# Side-chain edits in a minibinder against a phasin domain-containing protein

The target was a phasin domain-containing protein from a Deltaproteobacteria bacterium.

Target sequence: MFAEFNNVAKEVYNNMYDHGMKSVALMEDSQKQFIALSYKAVAGVEGWNSFVQPMQEAQTQMLDMSYSAMRTASSQMKAMTDEAVNNFENTVVAAMPKAN

Starting minibinder sequence: SIIKEILVALKRHLEAMAVVSGNEQYRRAAERVLEAAGRANSPEAQDRALEEATGIIDELVRDAGPSPLELAQLAEQKLRLALIRAARAAMR

Nothing was tested at the bench, so every structure and every effect on binding described here is a model's prediction.

## 1. Ala16Asn/Ile84His

Ala16Asn/Ile84His underperformed the starting design in silico, so the start remained the baseline. Originally, Ala16 in binder helix 1 rested against target Met27, and Ile84 in binder helix 4 against target Ser38. The edited binder could not be placed reliably on the target, leaving no new contacts to inspect. Both edits put polar groups where nonpolar side chains had met the target, which may have been costly because burying such groups strips away their water. Either or both could have been responsible.

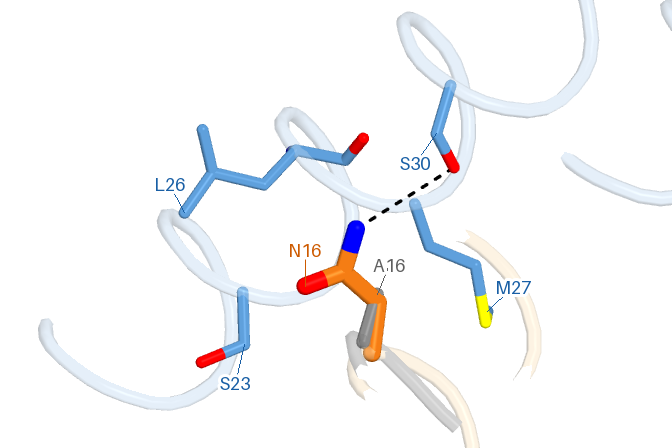
Binder edit Ala16Asn, with the old side chain in gray, the new one in orange, and target Ser23, Leu26, Met27 and Ser30 in blue. Each close-up shows one of several predicted models, with close polar atoms joined by dashes; a bond that most other predictions lack is treated as absent in the text.

## 2. Leu79Phe

With Leu79Phe, the design outperformed the start in silico and became the baseline. The leucine, in binder helix 4, had made no consistent contact with the target, whereas the phenylalanine reached target Met55. Aromatic rings often pair well with methionine's flexible, polarizable side chain, so this contact plausibly helped in this background.

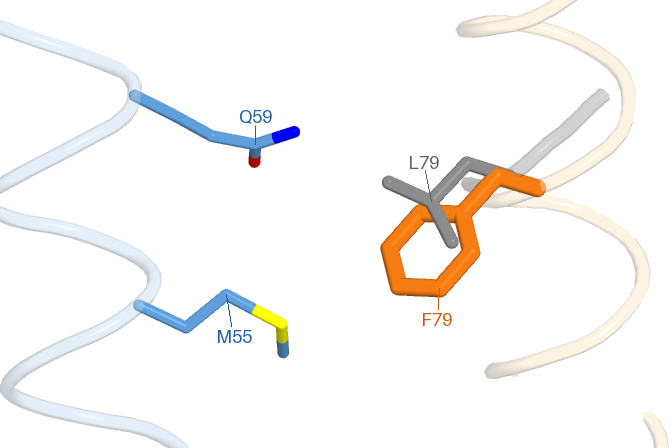
Binder edit Leu79Phe beside target Met55 and Gln59.

## 3. Arg12Asn/Ala87Arg

Arg12Asn/Ala87Arg underperformed by a wide margin in silico and was dropped. In the baseline, binder Arg12 hydrogen-bonded to target Gln33, while binder Ala87 sat against target Val42 and Trp48. No trustworthy arrangement of the edited complex emerged. The shorter asparagine may have fallen short of its partner, and a long, charged arginine seemed a poor match for a hydrophobic patch, but their effects could not be separated.

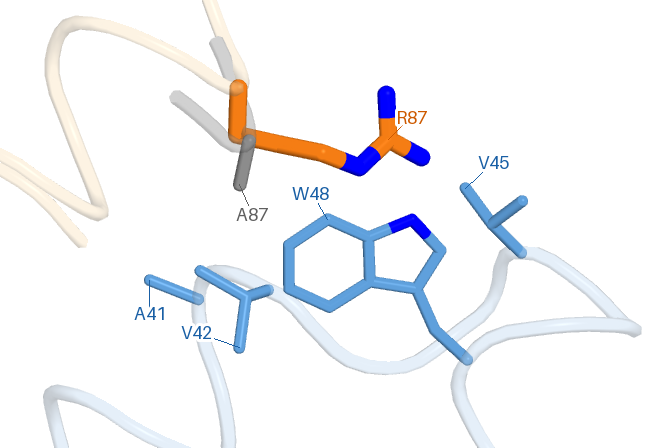
Binder edit Ala87Arg with target Ala41, Val42, Val45 and Trp48.

## 4. Arg80Phe/Ala86Arg

The design carrying Arg80Phe/Ala86Arg far outperformed the baseline in silico, and both edits were kept. Binder Arg80 had lain across target Phe34, Ile35, Ser38 and Tyr39 and hydrogen-bonded to target Gln59. Phenylalanine covered the same residues without that bond. Binder position 86 only grazed target Trp48, before and after.

Elsewhere, binder His13 gained packing and a hydrogen bond with target Ser30, and binder Met17 met target Met27, while binder Leu69 and Leu81 lost target Met70 and Phe34, respectively. Replacing a charge with a ring on a largely hydrophobic surface was the likeliest explanation for the gain, although neither edit was tried alone.

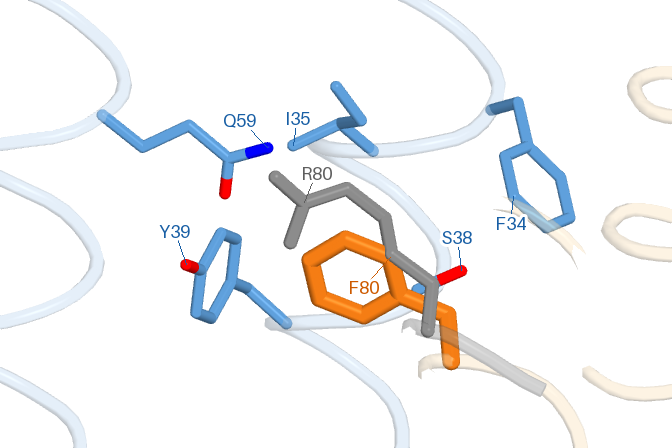
Binder edit Arg80Phe among target Phe34, Ile35, Ser38, Tyr39 and Gln59.

## 5. Leu83Phe/Arg86Phe

Leu83Phe/Arg86Phe came out level with the baseline in silico and was not kept. Binder Phe83 retained the leucine's contacts with target Val42 and Trp48 and added target Met55. Binder Phe86 settled against the same tryptophan, which arginine had only brushed. Extra hydrophobic contact here was not enough to improve predicted binding.

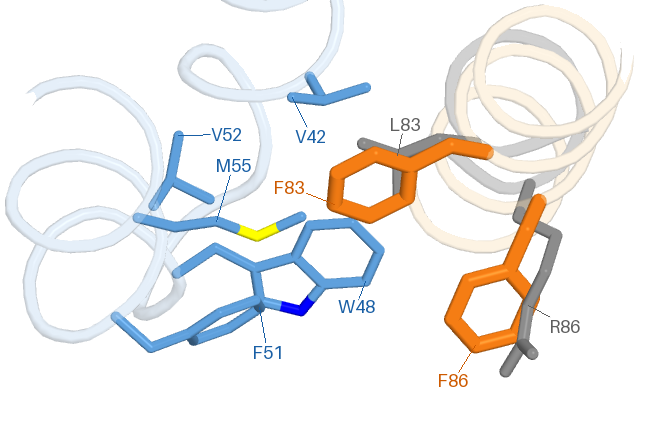
Binder edits Leu83Phe/Arg86Phe with target Val42, Trp48, Phe51, Val52 and Met55.

## 6. Ile6Phe

Ile6Phe made no appreciable difference in silico, so isoleucine stayed. This residue of binder helix 1 had touched target Phe34 and Leu37, and the ring kept the former while trading the latter for target Ser38. Binder His13 and Ile84 picked up target Phe34 and Val42, respectively, but binder Phe80 lost target Ile35. The larger side chain appeared to redistribute the packing without improving it.

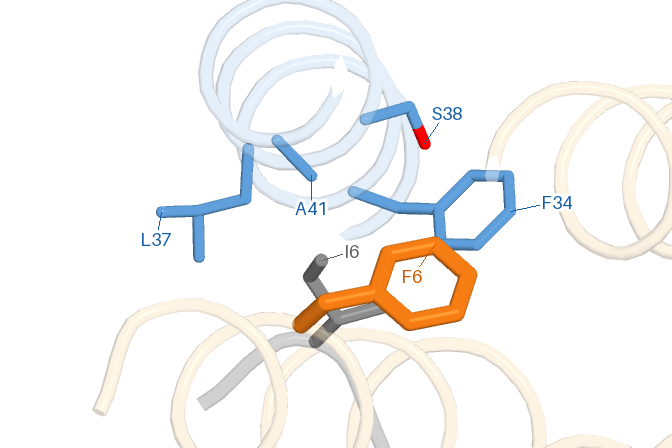
Binder edit Ile6Phe near target Phe34, Leu37, Ser38 and Ala41.

## 7. Ala87Ile

On its own, Ala87Ile underperformed in silico, and the baseline kept alanine. Isoleucine still touched target Val42 but contacted target Val45 in place of Trp48. Binder Met91 lost its own contact with that Val45, and in helix 1, binder Met17 and Val19 came away from target Met27 and Leu26. A bulkier, branched side chain may have propped the binder away where a methyl group had allowed a close approach.

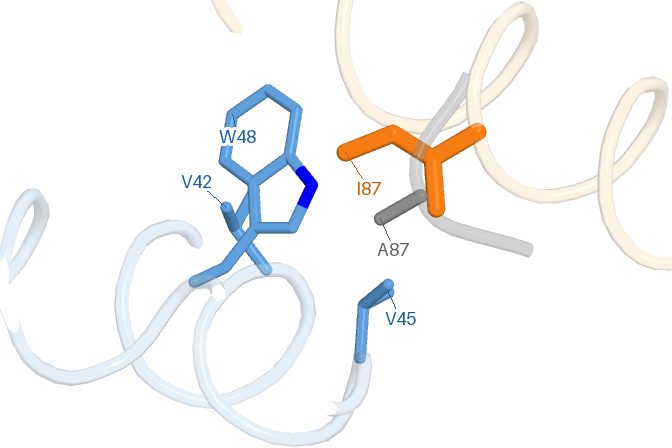
Binder edit Ala87Ile beside target Val42, Val45 and Trp48.

## 8. His13Ile/Ala87Thr

His13Ile/Ala87Thr heavily underperformed the baseline in silico and was discarded. Binder Ile13 stayed against target Ser30 and Gln31 and added target Phe34, but could not make histidine's hydrogen bond to the serine. Binder Thr87 kept target Val42 and lost Trp48. Helix 1 also shed contacts with target Leu26 and Met27, though binder Val19 gained target Ser23.

Threonine branches close to the backbone, as isoleucine does, so it may have caused similar crowding. Removing a polar partner from the target's serine and glutamine could also have contributed.

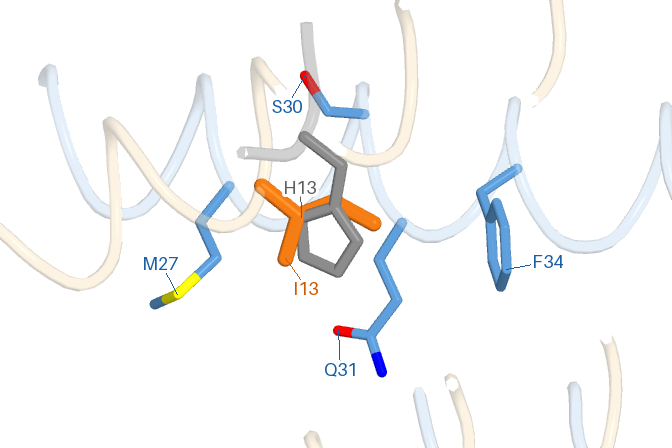
Binder edit His13Ile with target Met27, Ser30, Gln31 and Phe34.

## 9. Arg86Glu

The charge reversal Arg86Glu left performance in silico essentially unchanged and was not adopted. Glutamate lay against target Trp48, which the binder's arginine had only skimmed. Since opposite charges fared alike, the charge at this position probably mattered little.

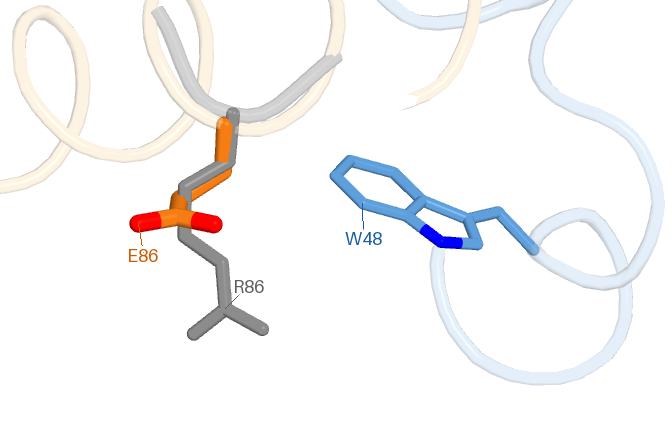
Binder edit Arg86Glu next to target Trp48.

## 10. Glu5Ile/Leu83Phe

In silico, Glu5Ile/Leu83Phe roughly matched the baseline, which stayed in place. Binder position 5 touched target Leu37 with either side chain. Binder Phe83 added target Phe51 and Met55 to the existing Val42 and Trp48 contacts. However, binder Phe79 lost that same methionine, and binder His13 lost its hydrogen bond to target Ser30, so gains and losses may have cancelled.

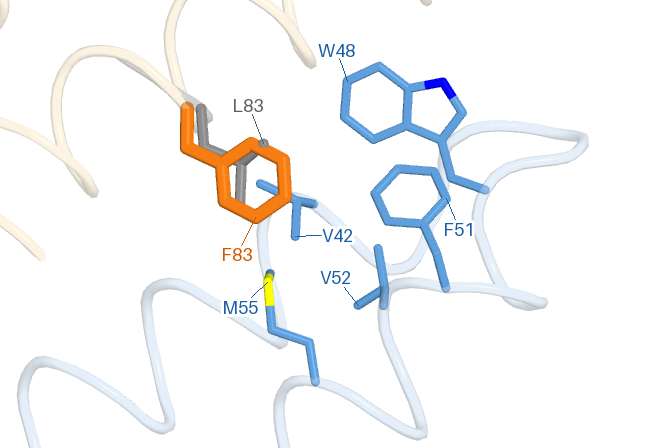
Binder edit Leu83Phe among target Val42, Trp48, Phe51, Val52 and Met55.

## 11. Val19Glu

Val19Glu neither outperformed nor underperformed the baseline in silico, and valine was retained. The binder's valine had rested on target Leu26, whereas glutamate made only glancing contact with target His19 and Ser23. The hydrogen bond from binder His13 to target Ser30 disappeared, as did the contact between binder Met17 and target Met27. None of these interactions therefore seemed essential.

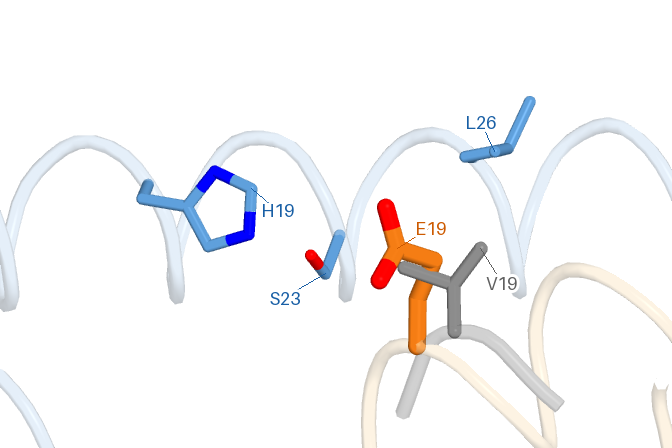
Binder edit Val19Glu near target His19, Ser23 and Leu26.

## 12. Gln77Glu/Phe80Tyr

The Gln77Glu/Phe80Tyr design was on a par with the baseline in silico and was set aside. Binder position 77 remained against target Phe34. Binder Tyr80 preserved the ring's packing with target Phe34, Ile35, Ser38 and Tyr39 and formed hydrogen bonds to target Tyr39 and Gln59, while other contacts shifted in both directions. The new bonds may only have repaid the cost of taking a hydroxyl out of water.

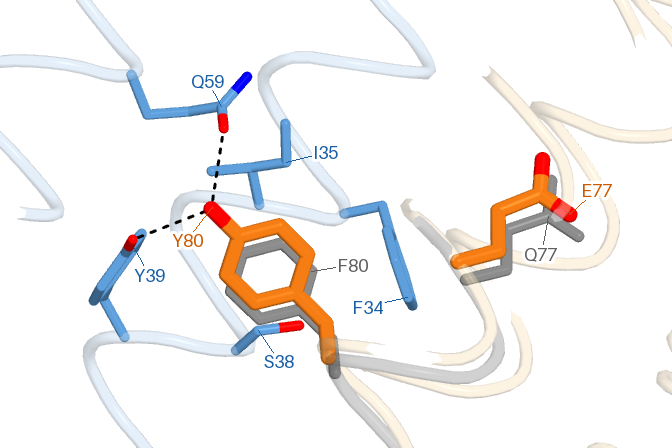
Binder edits Gln77Glu/Phe80Tyr with target Phe34, Ile35, Ser38, Tyr39 and Gln59.

## 13. Ala45Ser

Ala45Ser was neutral in silico and was not carried forward. The position lay in binder helix 3, and neither side chain made lasting contact with the target, consistent with a small change away from the interface having little effect.

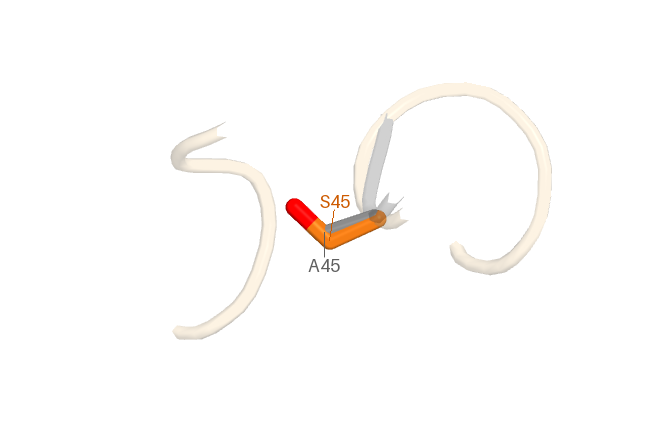
Binder edit Ala45Ser, with no target residue near enough to be drawn.

## 14. Val20Tyr/Phe80Leu

Together, Val20Tyr/Phe80Leu outperformed the baseline in silico, and this design replaced it. Binder Val20 had touched only target Met27, but tyrosine extended to target Val24 and Met70 as well. Binder Leu80 still covered target Phe34, Ile35, Ser38 and Tyr39, giving up Gln59.

Binder Gln73 gained hydrogen bonds to target Gln31 and Tyr67, and binder Ile6 reached target Ser38, while the interactions that had seemed dispensable in design 11 were lost again. The tyrosine may have filled a hydrophobic patch beyond valine's reach, or the leucine may have let helix 4 settle better. Neither edit was isolated.

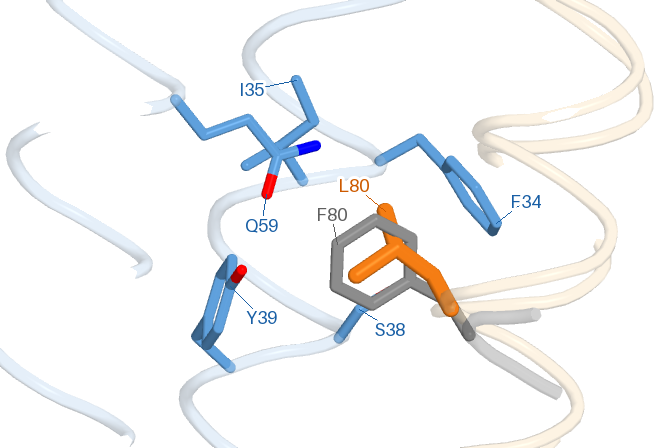
Binder edit Phe80Leu among target Phe34, Ile35, Ser38, Tyr39 and Gln59.

## 15. Leu83Phe/Ala87Leu

Against the new baseline, Leu83Phe/Ala87Leu underperformed in silico and was rejected. Binder Phe83 kept target Val42 and Trp48 and added Val52. Binder Leu87 kept target Val42 but exchanged Trp48 for Val45, and binder Met91 again lost that Val45. Because Leu83Phe had been tolerated in earlier pairs and the pattern echoed Ala87Ile, bulk at position 87 was the stronger suspect.

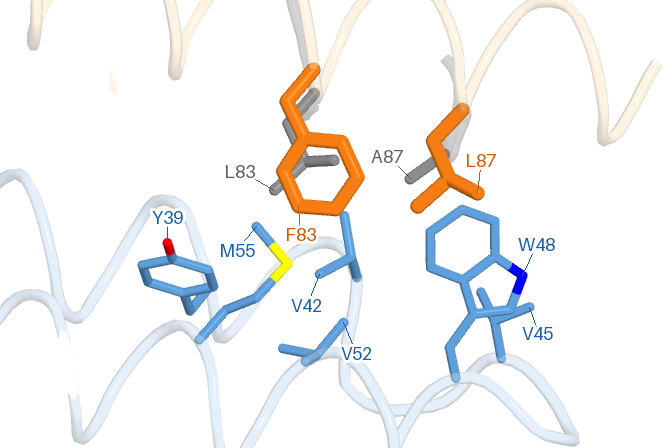
Binder edits Leu83Phe/Ala87Leu with target Tyr39, Val42, Val45, Trp48, Val52 and Met55.

## 16. Phe79Val

Phe79Val performed about as well as the baseline in silico, so phenylalanine stayed. The binder's valine lost the contact with target Met55 and found no steady replacement. That contact alone was therefore an incomplete explanation for design 2. The intervening edits may have made it less important, but the contacts did not settle the question.

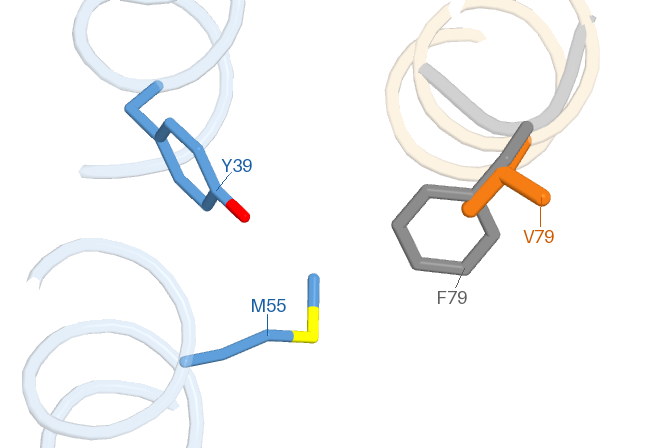
Binder edit Phe79Val near target Tyr39 and Met55.

## The best design and what the predictions favor

Design 14 was the best overall and far outperformed the start in silico. It carried Val20Tyr/Leu79Phe/Arg80Leu/Ala86Arg.

Final sequence: SIIKEILVALKRHLEAMAVYSGNEQYRRAAERVLEAAGRANSPEAQDRALEEATGIIDELVRDAGPSPLELAQLAEQKFLLALIRRARAAMR

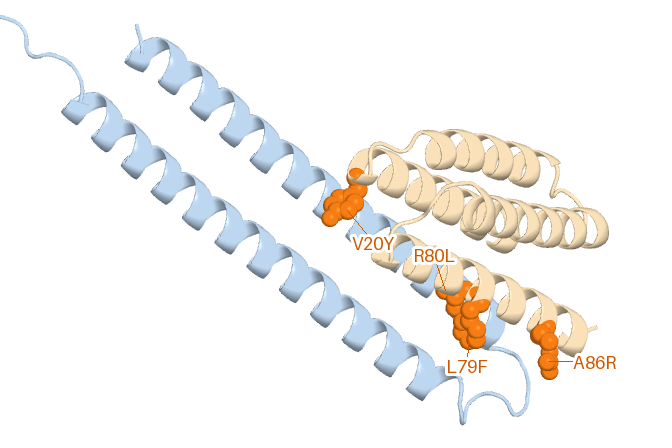
The whole final complex, with the target in pale blue, the binder in pale orange and the side chains that differ from the start as orange spheres.

In the confidently predicted final interface, binder helices 1 and 4 made the contacts, with binder Ile6, Ala9, Leu10, Gln77, Leu80 and Leu81 gathered around target Phe34. The predictions favor an uncharged, hydrophobic side chain at binder position 80, facing target Phe34, Ile35 and Tyr39, and a large aromatic one at position 20, reaching target Val24, Met27 and Met70. Both preferences were inferred from paired edits. Phenylalanine is a reasonable choice at binder position 79, although valine did as well in the final background.

Near target Gln31, Gln59 and Tyr67, the favored design kept polar partners, with binder Gln73 and Glu76 supplying hydrogen bonds, though neither was varied. Binder His13, against target Ser30 and Gln31, is also safer kept, since its only replacement came in a pair that heavily underperformed. Larger rings at binder positions 6 and 83 brought no predicted benefit, and position 86 accepted either charge.

Most consistently, the predictions favor alanine at binder position 87, close against target Val42 and Trp48, because every design with a larger residue there underperformed. They also argue against making binder Ala16 and Ile84 polar together, and against adding hydrophobic bulk where a small side chain already fits.